The target is the UDP-N-acetylglucosamine transferase subunit ALG13 from Diacronema lutheri.

Target sequence: MADGGLVFVTVGTTQFDELVAALLRPPALDALARLGFRRLRIQHGRGAPPGGVPAACALRVESYAFKPSLAADMDEAALVISHAGSGSILEALGRQKPLLVVVNEALMDNHQAELADELGARGHLVATRCSGLRRVLDEWDAQREFRPLPDAQPLPFCAHVDALLGIGSDTREEAR

Starting minibinder sequence: HRRRGDRPLRARLRVRRRVDGEETVRSATLILRTDEQKRRFLDLLVQLVEGAVRLGIVEIDIREERLP

This is the structural model for those sequences.
């Protein structure tokens, strides 16, 4: 059994009501219960407060819009379900949490989608869309091991970024 | 004539880092003209995530715009 059995859902400071609604439908709740989870905590950001929970739900559901920090919720989570925001991804992966990223297809520019998909292909997380969410949860393997972020020694941050971007200078926060 | 999907992209990358309670931001603007350049940009983003814990990276913000 995962520690505490909490599924933590976060959309950061965005509005992603489609994800919240999808997770509160009986098929998704039933899938989470079958995996052994018993608590669902939804941080819904700018979205509407979640609607009613089905009466026969096996999970205790709670929600909130914002907290000063998500760190305690990330630490408690046995599974993190997140929008494709880099902050949430970085927090979950840094804690080595099982991570399901759900990309919001309504966004016009999806470099975050490409990044989430590539991180998934590398084994760090699972990436999906709301349309694939039920299938991913139905097929979820609670024994799956995710590839951790590499333990490589850090390079000087500014020089590393400059070298990768081809800038060739150690200039910080300046427009050139 | 120009094909759809071949148009250059202007990508603005902002990387926020926190070290010892202090936050800094590094940003760059790139023009991505070819599929190879777009792939290299994706590789950079992956490397930033993979190094994020050691480098103190807390956010990677990307904005892009298709150019004429």

Every structure and outcome here is computed rather than measured, so each effect is a plausible but untested prediction.

Does the binder gain or lose affinity with phenylalanine in place of Leu44? Neither; predicted affinity is conserved. Leu44, on the binder's helix, rests against the target's Leu164, and the larger ring also reaches Val161 and Leu165. Touching more of this hydrophobic patch brings no clear benefit, so the starting sequence remains the working design.

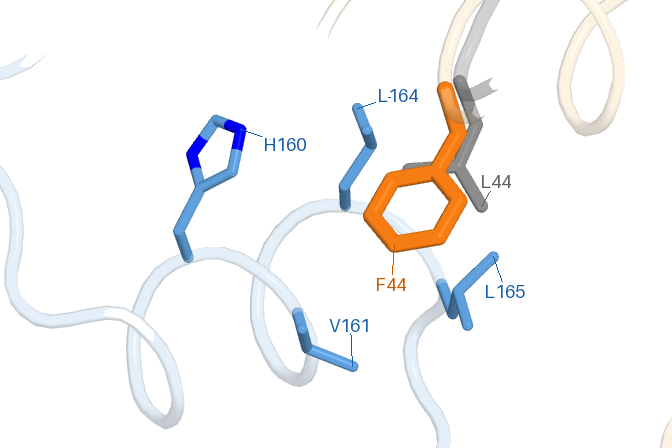
Phenylalanine (orange) in place of Leu44 (gray), with target residues His160, Val161, Leu164 and Leu165 in blue. Each close-up shows one of several predicted models, with close polar atoms joined by dashes; the discussion ignores those that don't recur across predictions.

Is the variant with leucine in place of Val46 the better binder? No, it is predicted to be far worse. Val46 sits on the helix against the target's Glu118 and Arg122, and with leucine the binder cannot be placed reliably. Both side chains are hydrophobic, so the trouble probably lies in leucine's extra length. Valine stays.

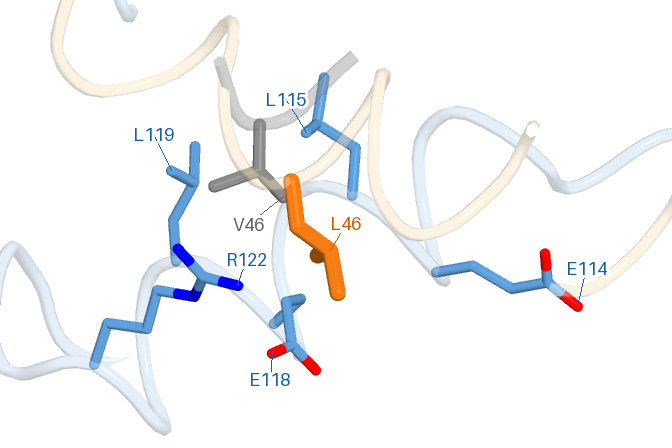
Leucine in place of Val46, overlaid on the earlier pose near target Leu115, Glu118 and Arg122.

Does asparagine in place of Val49 strengthen or weaken binding? It is predicted to weaken it greatly. This helix valine nestles among the target's Leu90, Leu115 and Leu119, whereas the variant has no dependable bound arrangement. A polar amide would likely give up water there without finding hydrogen-bond partners. The mutation is dropped.

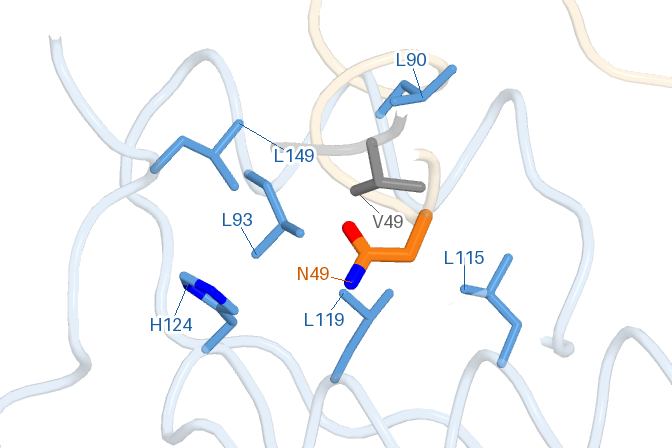
Asparagine in place of Val49, overlaid on the earlier pose near target Leu90, Leu115 and Leu119.

Does leucine in place of Arg54 help or hurt? It hurts predicted binding badly. Arg54, late in the helix, forms a salt bridge with the target's Asp151. Leucine has no charge to offer, which may be why the variant's position on the target becomes uncertain. Arginine is retained.

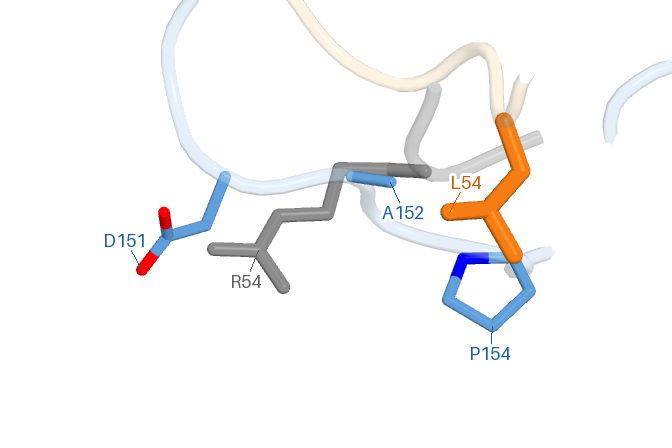
Leucine in place of Arg54, with target Asp151, Ala152 and Pro154.

How does binding shift, if at all, with tyrosine in place of Phe41? It shifts downward in the prediction. Phe41, on the helix, leans against the target's His111. Tyrosine adds only a hydroxyl, perhaps an awkward one to accommodate, but there is no trustworthy pose to show the cause. The working design is unchanged.

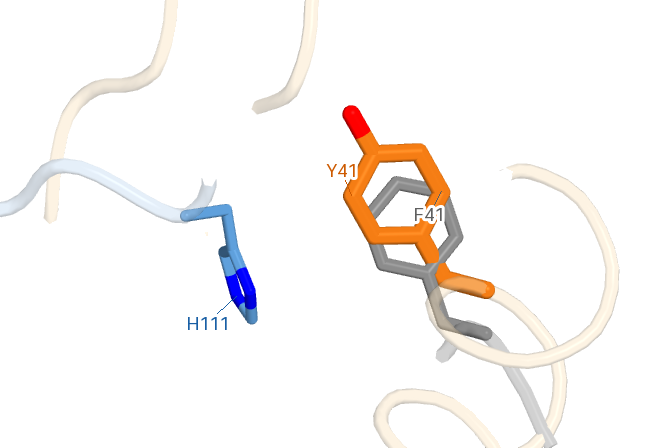
Tyrosine in place of Phe41, beside target His111.

Is affinity gained or lost with glutamate in place of Leu42? The variant is predicted to lose affinity. Leu42 lies on the helix against the target's Glu114 and Glu118, and the variant settles into no convincing complex. Leucine can lie along the carbon stems of those glutamates, while another negative charge would probably be repelled. Leucine stays.

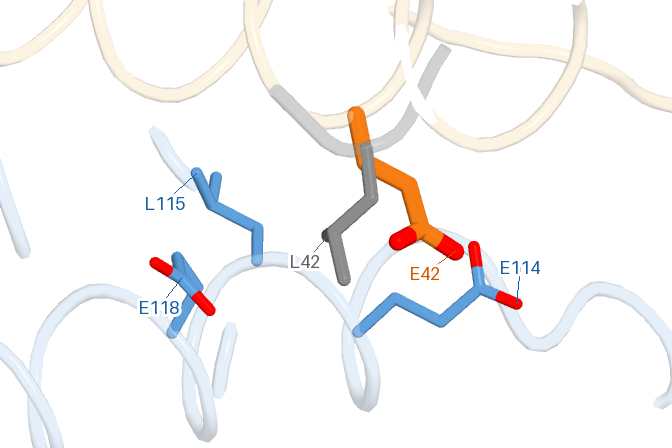
Glutamate in place of Leu42, with target Glu114, Leu115 and Glu118.

Do valine in place of Leu42 and tyrosine in place of Glu59 make a better binder? No, the pair is predicted to be worse. The shorter valine keeps the target's Glu114 but loses Glu118. On the third strand, Glu59 grazes target Ser86 and Leu90, while tyrosine grazes only Leu90; binder Ile60 gains packing against Ser86. Reduced reach at position 42 may matter, but the mutations cannot be judged separately, and neither is kept.

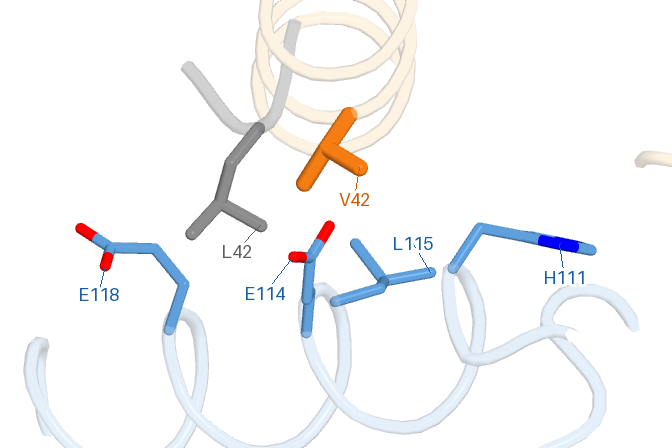
Valine in place of Leu42, with target His111, Glu114, Leu115 and Glu118.

Will phenylalanine in place of Leu30 strengthen or weaken binding? It is predicted to strengthen it. Leu30, on the second strand, lies against the target's Leu165, yet the new ring only brushes Leu164. Elsewhere, binder Arg54 and Leu55 gain contacts with target Cys158 and Val161 respectively, while binder Glu50 leaves target Pro150. The benefit may therefore come from how the ring seats the rest of the binder. Phe30 enters the working design.

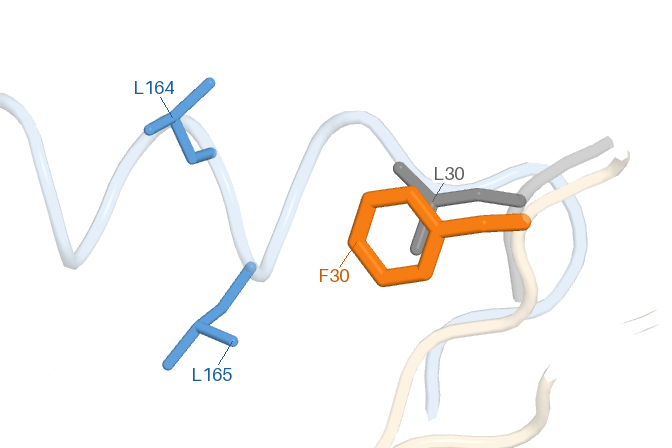
Phenylalanine in place of Leu30, with target Leu164 and Leu165.

Do serine in place of Thr24 and glutamate in place of Asp43 help or hurt? Together they help predicted binding. Position 24, on the second strand, has no lasting target contact before or after. On the helix, Asp43 scarcely reaches the target's Arg122, whereas glutamate, one carbon longer, forms a salt bridge with it. Binder Leu55 loses a contact with target Cys158. The bridge is the likelier explanation, though neither mutation is tested alone. Both are carried forward.

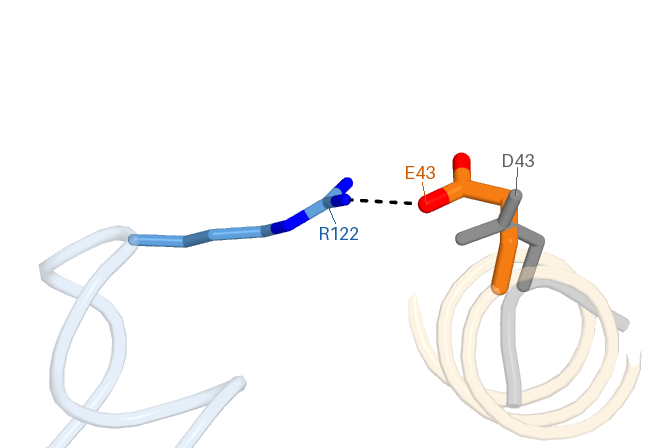
Glutamate in place of Asp43, beside target Arg122.

Which way, if any, does binding move with glutamate in place of Arg16 and alanine in place of Val49? It is predicted to fall steeply. Arg16, on the first strand, has no regular target partner, while Val49 meets target Leu90, Leu115 and Leu119. The variant has no reliable pose. Alanine probably underfills that hydrophobic site, although the charge reversal could also contribute. Both mutations are discarded.

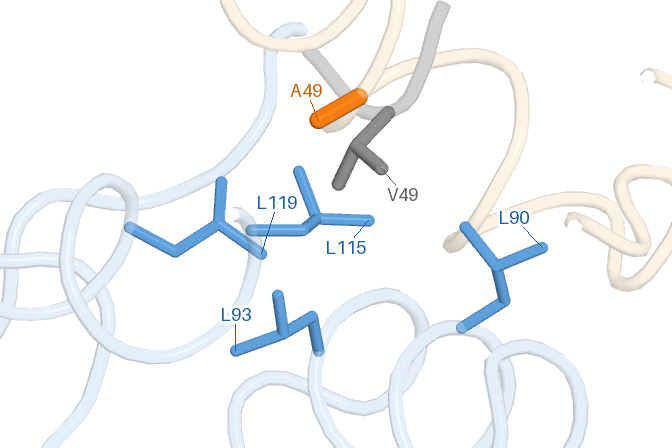
Alanine in place of Val49, overlaid on the earlier pose near target Leu90, Leu115 and Leu119.

Does the binder gain or lose affinity with aspartate in place of Leu44? It suffers a large predicted loss. Aspartate still touches the target's Leu164 and adds a hydrogen bond to His160. Binder Phe30 and Val46 gain packing on target Leu164 and Leu115, but target Glu118 loses binder Leu42 and ends up near the like-charged Glu43. Since phenylalanine is tolerated at position 44, the likely cost is a charge against a hydrophobic patch. Leu44 remains.

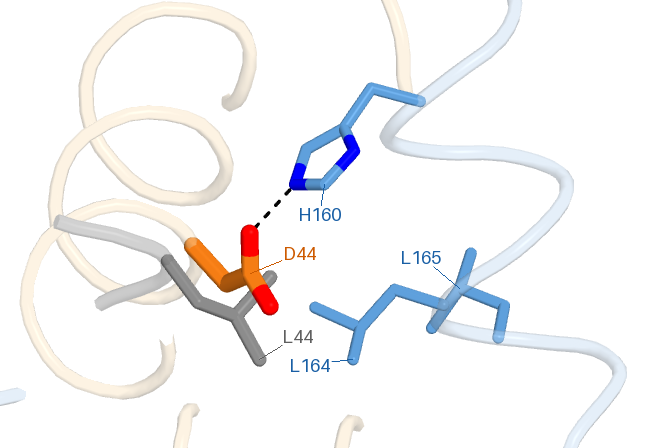
Aspartate in place of Leu44, with target His160, Leu164 and Leu165.

Is the binder better with isoleucine in place of Phe30? No, it is predicted to be much worse. In the current working design the ring only skims the target's Leu165. Isoleucine packs against that residue, but the binder shifts, and its Arg54 gains a salt bridge to target Asp151 and a hydrogen bond to the Ala152 backbone. These added contacts do not explain the loss, though the shift fits the idea that position 30 affects seating. Phenylalanine stays.

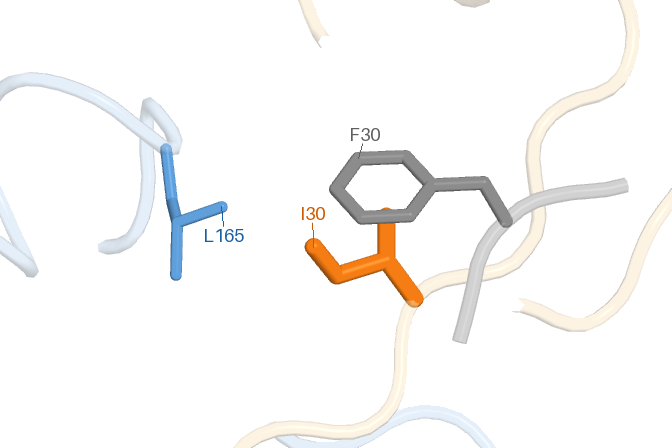
Isoleucine in place of Phe30, beside target Leu165.

Does alanine in place of Glu50 strengthen or weaken binding? It is predicted to weaken it severely. From the helix, Glu50 forms salt bridges with the target's Arg122 and Arg147 and a hydrogen bond with His124. Alanine can make none of these, and no well-defined complex emerges, suggesting that this network anchors the binder. Glu50 is kept.

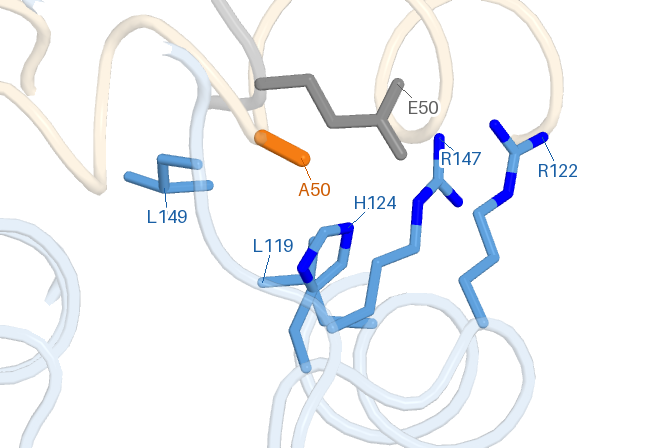
Alanine in place of Glu50, overlaid on the earlier pose near target Arg122, His124 and Arg147.

Does alanine in place of Arg17 help or hurt? It helps, according to the prediction. Arg17, on the first strand, makes only glancing contact with the target's Phe157, while alanine sits against it. Binder Arg26 gains packing on target Asp162, and binder Arg54 on Pro150 and Asp151, although binder Leu42 loses target Glu118. Removing a long, charged side chain may let the strand approach more closely. Ala17 joins the working design.

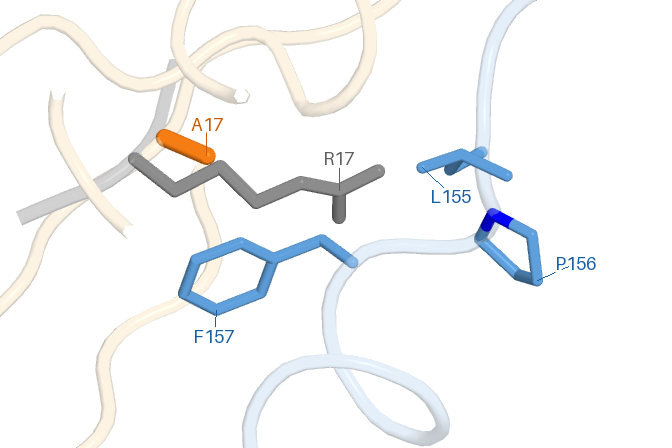
Alanine in place of Arg17, with target Leu155, Pro156 and Phe157.

How does binding shift, if at all, with valine in place of Arg4 and tyrosine in place of Thr29? Predicted binding hardly shifts. Position 4 lies in a loop and position 29 on the second strand, and neither holds a target contact before or after. Binder Leu42 and Ile62 pick up target Glu118 and His111 respectively, to no evident advantage. Neither mutation is adopted.

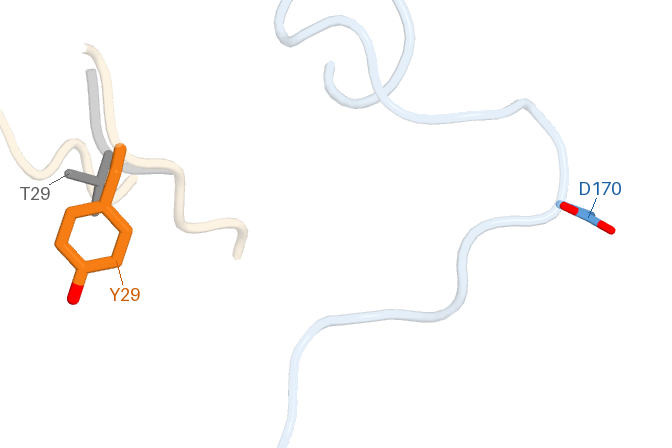
Tyrosine in place of Thr29, with target Asp170.

Is affinity gained or lost with tryptophan in place of Val49? A great deal of predicted affinity is lost. Tryptophan keeps the target's Leu90, Leu115 and Leu119 and also reaches Ser86 and Ile89. Meanwhile binder Leu48 gains target Leu164, and binder Phe41 loses target His111. The bulky ring probably overfills a site suited to valine, so more contact need not mean a better fit. Val49 stays.

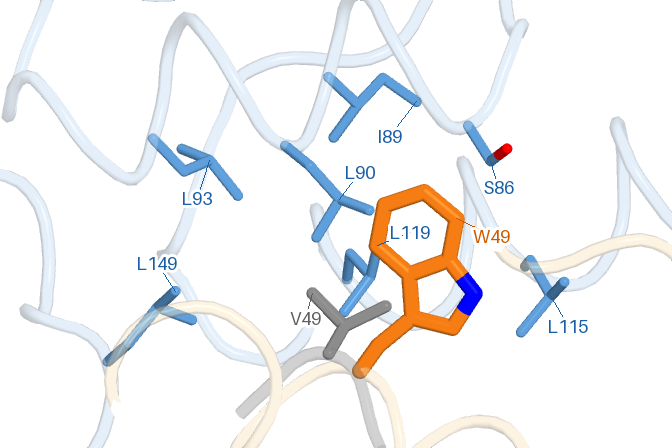
Tryptophan in place of Val49, with target Ser86, Ile89, Leu90, Leu115 and Leu119.

Does valine in place of Glu64 give the better binder? No, it is predicted to be comparable. Glu64, on the third strand, touches and hydrogen-bonds to the target's Asn110 and His111. Valine keeps only the packing on His111, which gains binder Ile62 and loses binder Phe41. Those hydrogen bonds may be worth little more than bonds to water. The working design keeps glutamate.

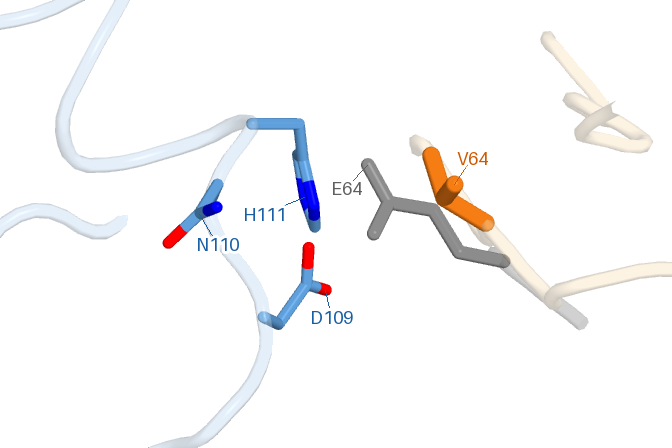
Valine in place of Glu64, with target Asp109, Asn110 and His111.

Will leucine in place of Ile31 strengthen or weaken binding? Neither; predicted binding stays about the same. Ile31, on the second strand, shares a backbone-to-backbone hydrogen bond with the target's Thr171, which leucine merely brushes. That link to a target loop appears to contribute little, and isoleucine is retained.

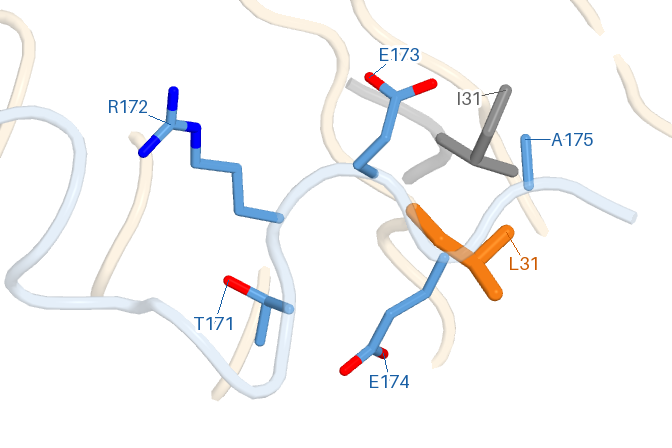
Leucine in place of Ile31, with target Thr171, Arg172 and Glu173.

The best design overall carries alanine in place of Arg17, serine in place of Thr24, phenylalanine in place of Leu30 and glutamate in place of Asp43. It is predicted to bind far better than the starting design, with a confidently modelled interface.

Final sequence: HRRRGDRPLRARLRVRARVDGEESVRSATFILRTDEQKRRFLELLVQLVEGAVRLGIVEIDIREERLP

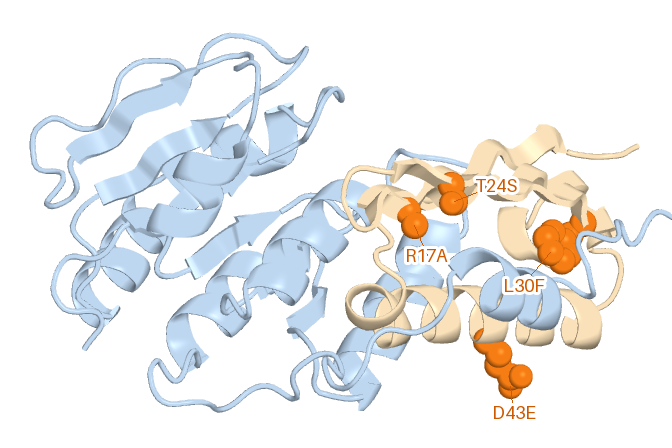
The whole final complex, with the target pale blue, the binder pale orange and the side chains that differ from the start as orange spheres.

So what does this target want from a binder? The predictions favor a helix with closely fitted hydrophobic side chains. Binder position 49 needs something valine-sized against target Leu90, Leu115 and Leu119: polar and bulky replacements fare badly, as does alanine in a paired mutation. Valine is also preferred to leucine at 46, phenylalanine to tyrosine at 41, and leucine to glutamate at 42. Position 44 accepts leucine or phenylalanine against target Leu164 and Leu165.

Among charged residues, the predictions favor binder Glu50 facing target Arg122, His124 and Arg147, and binder Arg54 along the target loop around Asp151. Glutamate at 43 probably helps too, though its salt bridge is not a steady feature of the final model. On the strands, they favor a small alanine at 17 against target Phe157, and phenylalanine over leucine or isoleucine at 30. Positions 4, 29, 31 and 64 tolerate the mutations tried.

The changes to avoid, on these predictions, are stripping the charge from binder position 50 or 54, putting an acid at 42 or 44, and enlarging the valines at 46 and 49, even when a larger side chain touches more of the target.